Q: The target is a bacterial YdhG-like domain-containing protein: MAETSRIDAYLNRLPEDQRTALNRVRKQVRSLLPNAEETISYGMPAFKVGDRAVVWFAGWKAHCSIYPLTDRFLRSHSEALKGFQRTKGSLHFTPAVPIPDDLLAALVRERLGDLEREGPGE

The starting design is a 94-residue minibinder: SWAREARRLLRRARRLIRRYRRYGGSSLAIVRTLYRIVRVLIREAERRGEISDRAVTLESMLEDIYGDPRQQLSAEEAEEDVRELERIARRLAR

The predicted pose of the binder on its target:
Amino acid sequence: MAETSRIDAYLNRLPEDQRTALNRVRKQVRSLLPNAEETISYGMPAFKVGDRAVVWFAGWKAHCSIYPLTDRFLRSHSEALKGFQRTKGSLHFTPAVPIPDDLLAALVRERLGDLEREGPGE
Amino acid sequence: SWAREARRLLRRARRLIRRYRRYGGSSLAIVRTLYRIVRVLIREAERRGEISDRAVTLESMLEDIYGDPRQQLSAEEAEEDVRELERIARRLAR
Repeated sequence: MAETSRIDAYLNRLPEDQRTALNRVRKQVRSLLPNAEETISYGMPAFKVGDRAVVWFAGWKAHCSIYPLTDRFLRSHSEALKGFQRTKGSLHFTPAVPIPDDLLAALVRERLGDLEREGPGE
Repeated sequence: SWAREARRLLRRARRLIRRYRRYGGSSLAIVRTLYRIVRVLIREAERRGEISDRAVTLESMLEDIYGDPRQQLSAEEAEEDVRELERIARRLAR
């Protein structure tokens, strides 16, 4: 019997629209990070390289989120982000207004660059 | 001190995880305790001028979790989170 991943178990608990939207995010991140561990961290899906999470994403009552949204990324992508709600540290989206593929890819790539500059132990 | 408060909350989180593992129920008390630990650590990091993207990210994540009472953690997931917060606290105490 195939083992259900921790992220599969999480996504199966969501309303169908959020499950579909977040499974799309998961597939995109998996293609960008084929060797990352897919796990649960702080109660939400995460992709980890070594002991460091590259990204987290989750479905909430009124929105979906992806983390982290850094000040650096916000400054360099401000025009692309105009259509999305944000908090300090997170980008909000919905099933009706999903994150574009190129924006998600940029977020993952810049996060990897940030982790590389920080070195091990962050 | 911040360190004494963080240690107290970490001990509380561990007690709550043990009870959750034995008796089940809701992980909400665990989530709330994790959020309080993060707030203590962020406040000390800010005081030192050492705030990082990781701390901002954790605060944002736990604000979302705390705002959605349907969120559940397994005991194993909660234990992993506690270990990470312990590492952060130790680094900050140096």

Where do they meet?

A: Every structure and effect here is predicted, and none is measured. The binder's third helix lies across the target's Y42, M44, W56, W60 and Y67 and reaches the target loop from T87 to S90. The binder's following loop meets target W60, and its fourth helix flanks target Y42.

Q: Does E80Q weaken or strengthen the binder's grip?

A: Neither, the predicted grip is essentially unchanged. In helix 4, E80 only grazes target R6 and I40, and glutamine finds no lasting partner. The starting design remains the parent sequence, on which candidates are built until one improves on it.

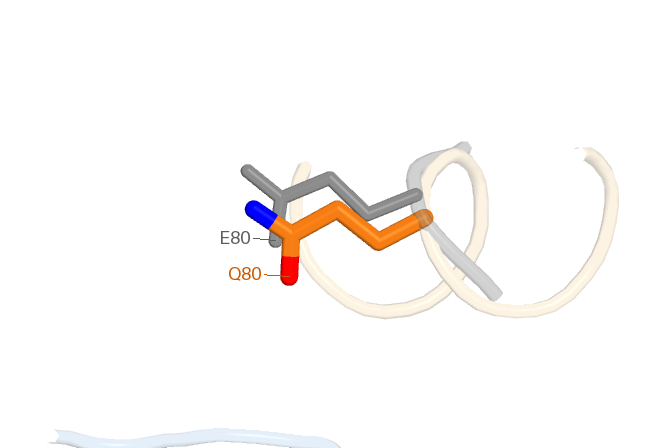
E80Q is shown with the old side chain gray and the new one orange; target residues, blue in close-ups, are too distant to appear here. The close-ups each come from a single predicted structure, whose polar contacts are dashed; the text follows the consensus of the predictions, so the two can differ.

Q: Briefly: L73E and binding?

A: No clear predicted effect. The loop leucine brushes target Y42 and G43, while glutamate rests on G43 and hydrogen-bonds to its backbone. Binder E80 also gains a salt bridge to target K48, but the extra contacts bring no evident benefit.

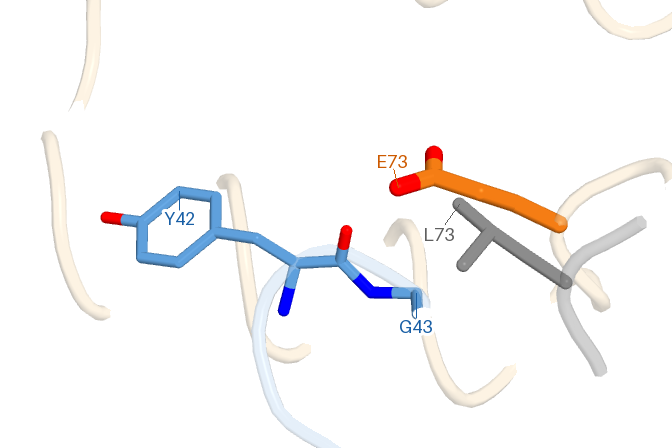
L73E is shown beside target Y42 and G43.

Q: Does S60F make a better or a worse binder?

A: A far worse one, as modelled. In helix 3, S60 fits against target Y67 and G89 and hydrogen-bonds to target T87 and S90. With phenylalanine, the binder cannot be placed reliably. The ring probably overfills this polar niche.

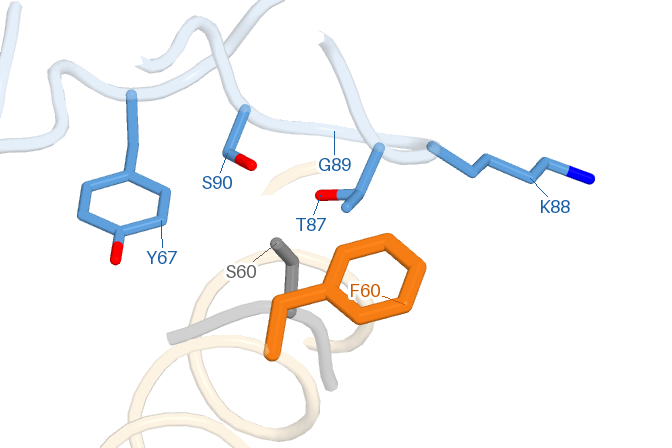
S60F is shown with target Y67 and T87 through S90.

Q: Tell me if D64N compromises binding.

A: Yes, predicted binding is severely compromised. D64, in helix 3, hydrogen-bonds to target W60, S65 and Y67, and the asparagine candidate has no dependable bound arrangement. The two side chains are similar in size, so this cluster of donors seems to need a charged carboxylate with both oxygens accepting bonds.

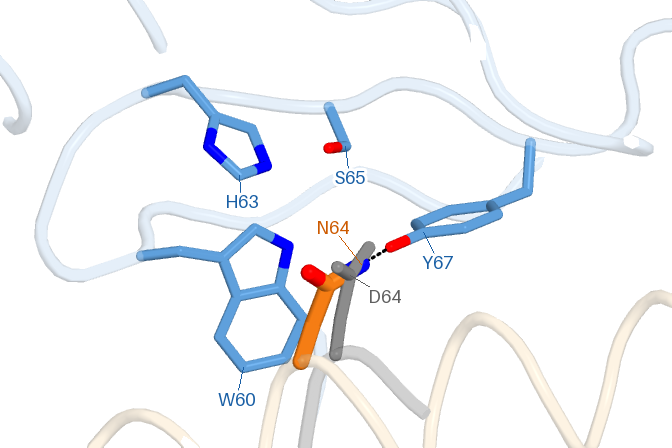
D64N is shown among target W60, H63, S65 and Y67.

Q: Does R91Q represent an improvement?

A: No, computed binding is neither better nor worse. Near the end of helix 4, arginine skims target G121, whereas glutamine hydrogen-bonds to its backbone. Binder E84 meanwhile loses its packing against target Y42.

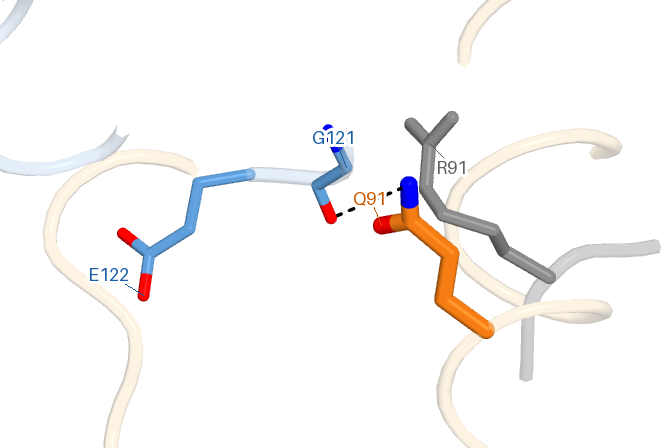
R91Q is shown near target G121 and E122.

Q: Does M61Y loosen or tighten the grip?

A: It is predicted to loosen it. M61, in helix 3, nestles among target Y42, M44, W56 and Y67. Tyrosine keeps the first two, bonding to the Y42 backbone, but trades the others for target W60. Binder I65 also loses target Y42 and M44. Despite new salt bridges elsewhere, a rigid ring seems to fit less well than flexible methionine.

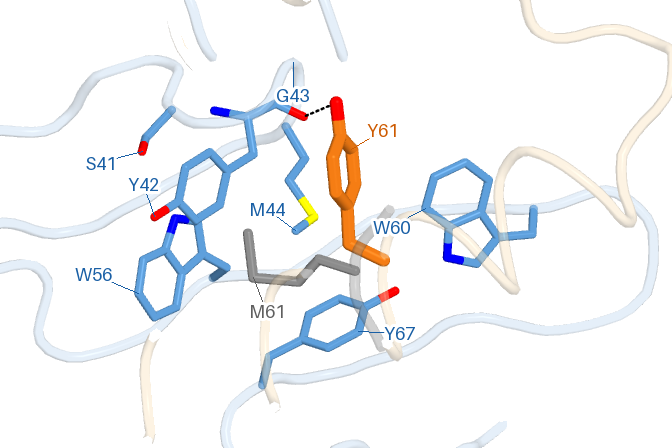
M61Y is shown with target Y42, M44, W56, W60 and Y67.

Q: Briefly: M61W and binding?

A: It greatly impairs predicted binding. Methionine's fit among the target's aromatic rings gives way to a complex too uncertain to describe. Tryptophan is plausibly too bulky for that hollow.

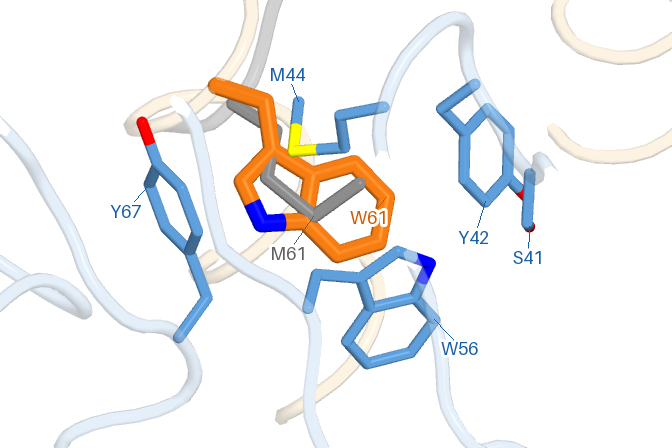
M61W is shown among target Y42, M44, W56 and Y67.

Q: Is the E59P candidate a better or a worse binder?

A: A worse one, by prediction. Neither residue holds the target, but binder D64 loses its hydrogen bond to target S65, and binder D68 loses its bond to the target K61 backbone. Proline lacks a backbone amide hydrogen and probably distorts helix 3.

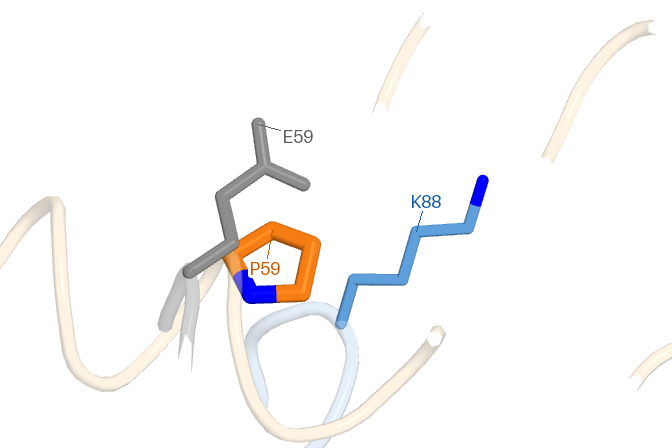
E59P is shown near target K88.

Q: Tell me if S60N compromises binding.

A: Yes, modelled binding suffers. Asparagine leaves serine's partners to lean on target K88 and bond to its backbone, while binder D64 loses its bonds to target W60 and S65. Even a modest enlargement here appears to unsettle the neighbouring network.

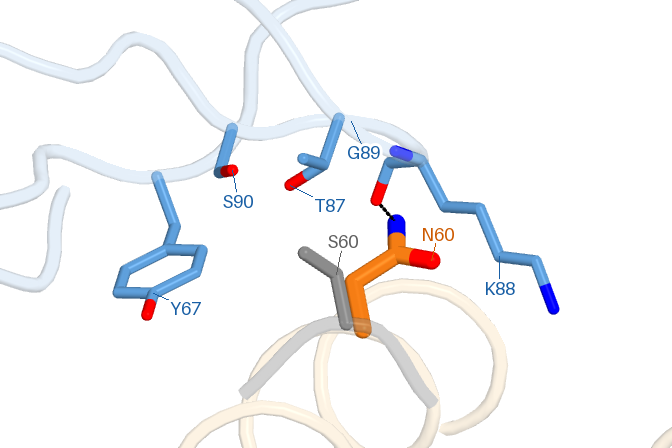
S60N is shown with target Y67 and T87 through S90.

Q: Is D53L an improvement?

A: Yes, a large predicted improvement, and this candidate becomes the parent sequence. Early in helix 3, aspartate touches target T70 but sits near the negative charge of target D114. Leucine lies against target P68 and T70, and binder E46 gains a salt bridge to target K88. Less repulsion and better nonpolar packing may outweigh the contacts lost elsewhere, with target W56, I40 and the Y42 backbone.

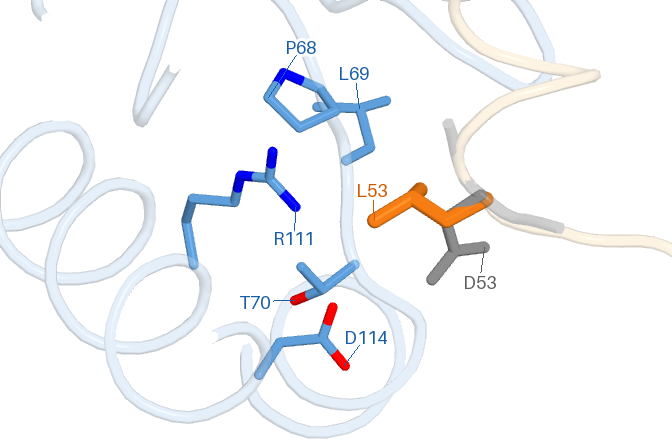
D53L is shown with target P68, T70, R111 and D114.

Q: Does L73F weaken or strengthen the grip?

A: It weakens the predicted grip. In this parent sequence the loop leucine rests against target Y42, and so does phenylalanine. The contacts do not explain the decline.

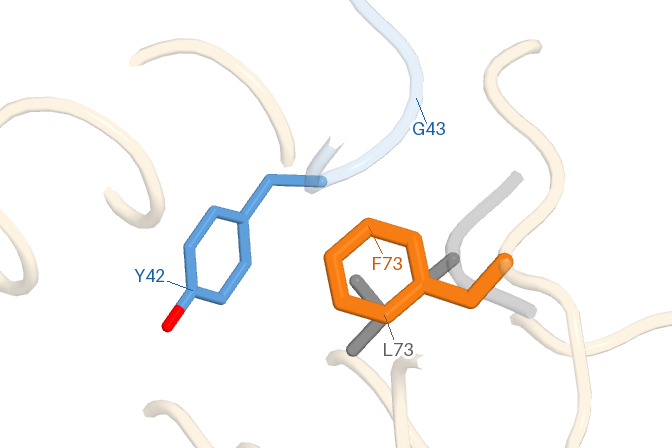
L73F is shown beside target Y42 and G43.

Q: Briefly: Q71V and binding?

A: It improves computed binding and joins D53L in the parent sequence. Both glutamine and valine meet target W60 from the binder's loop, and binder L53 loses its touch on target T70. The contacts offer no clear reason, though a compact nonpolar side chain may suit the indole ring better.

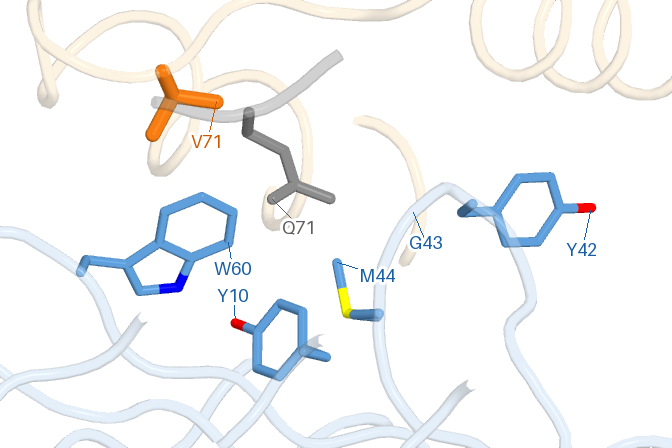
Q71V is shown with target Y42, M44 and W60.

Q: On this parent sequence, does M61W make a better or a worse binder?

A: A worse one, as predicted. Tryptophan keeps methionine's contacts with target Y42, M44 and Y67 but exchanges target W56 for W60. Some packing appears elsewhere, while binder E80 loses a hydrogen bond to target S41. Tyrosine also gives up target W56, suggesting that methionine reaches a recess these rings cannot.

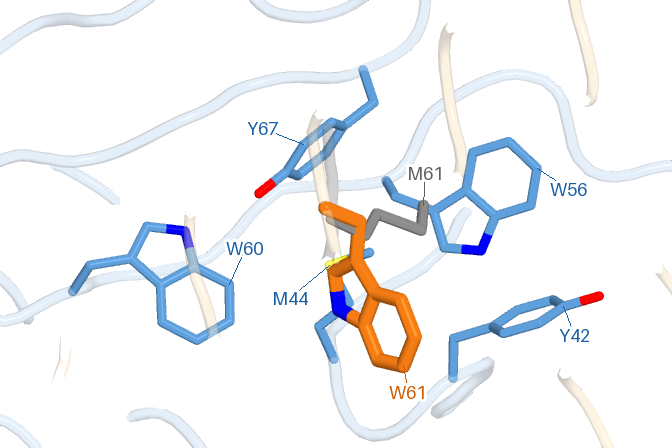
M61W is shown among target Y42, M44, W56, W60 and Y67.

Q: Tell me if D81F compromises binding.

A: It doesn't; it strengthens predicted binding, and the parent sequence becomes D53L+Q71V+D81F. The helix 4 aspartate by now only grazes target Y42, whereas phenylalanine packs against it. Binder L58 and E77 also close on that tyrosine, and binder R54 gains a salt bridge to target E118. Fuller burial of the tyrosine ring is a likely benefit.

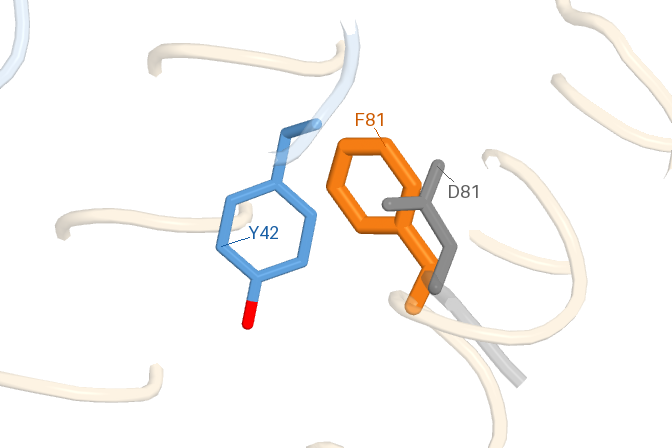
D81F is shown beside target Y42.

Q: Does F81Y represent an improvement?

A: No, expected binding is about the same, so phenylalanine stays. Tyrosine keeps the packing against target Y42 and adds a hydrogen bond to its backbone, while binder E84 replaces binder E77 against that residue. The ring seems to matter more than the hydroxyl.

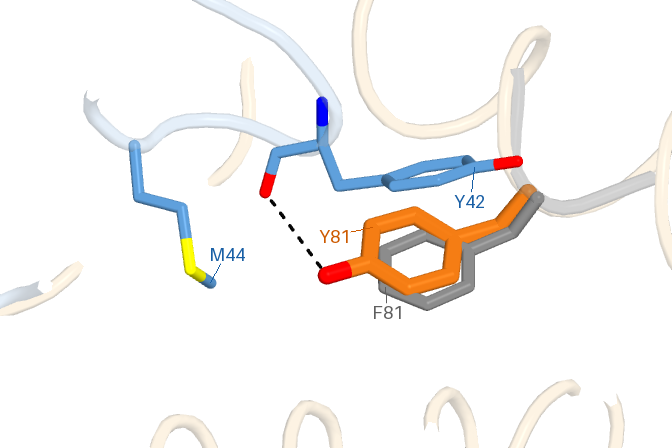
F81Y is shown with target Y42 and M44.

Q: Does L53E loosen or tighten the grip?

A: Neither, the modelled grip is much the same, and leucine stays. Leucine here touches target P68 and T70, and glutamate keeps only T70. Binder I51 gains target D71, while the losses include binder R54's bridge to target E118. Since an acid is tolerated, charge removal alone is unlikely to explain D53L. Aspartate's short reach or poorer helix-forming tendency may matter too.

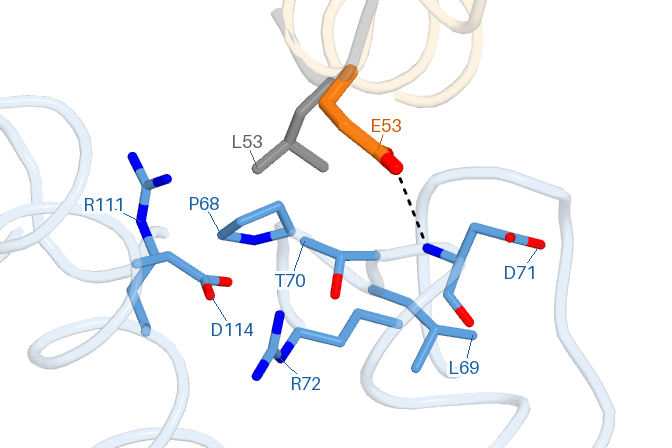
L53E is shown with target P68, T70, D71, R111 and D114.

Q: Briefly: R70K and binding?

A: No appreciable effect is predicted. The loop arginine lies against target K61, while lysine makes no stable contact, and binder R87 lets go of target E122. These outlying contacts appear dispensable.

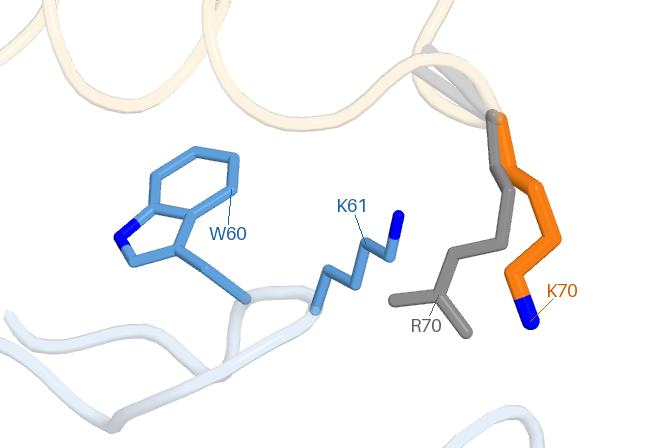
R70K is shown near target W60 and K61.

Q: Does V56D make a better or a worse binder?

A: Neither; it is predicted to stay comparable. In helix 3, valine rests on target K88, and aspartate keeps that contact while adding a salt bridge. The cost of stripping water from the charges may cancel their attraction.

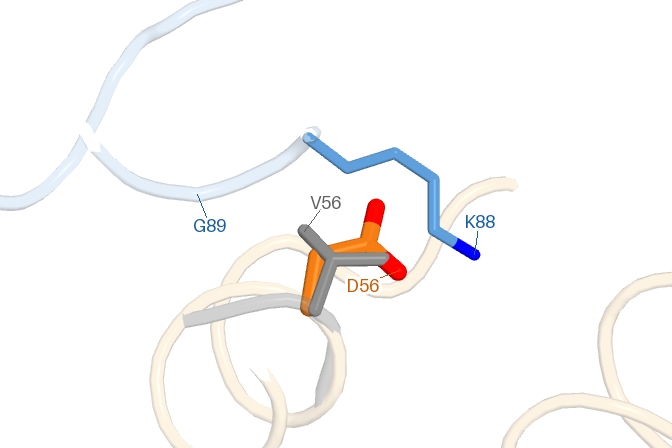
V56D is shown beside target K88 and G89.

Q: Which candidate comes out best overall?

A: D53L+Q71V+D81F, predicted to bind far better than the start, with a confidently modelled interface: SWAREARRLLRRARRLIRRYRRYGGSSLAIVRTLYRIVRVLIREAERRGEISLRAVTLESMLEDIYGDPRVQLSAEEAEEFVRELERIARRLAR

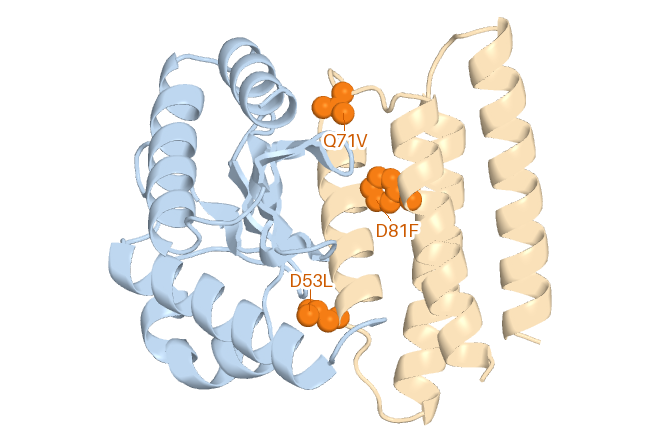
The whole complex is shown with the target pale blue, the binder pale orange, and binder L53, V71 and F81 as orange spheres.

Q: What does this target want from a binder?

A: The predictions favor a close-fitting core on helix 3. It needs a small serine at binder position 60 against target T87 and G89, a flexible methionine at 61 among target Y42, M44, W56 and Y67, and an aspartate at 64 bonding to target W60, S65 and Y67.

Around that core, they favor valine at binder position 71 against target W60 and an aromatic ring at 81 against target Y42. At binder position 53, beside target P68 and T70, leucine is preferred to aspartate, although glutamate does about as well in the final background.

They argue against enlarging binder S60, putting large rings at 61, neutralizing D64, or placing proline at 59 or phenylalanine at 73. Extra hydrogen bonds and salt bridges at the rim bring little predicted gain.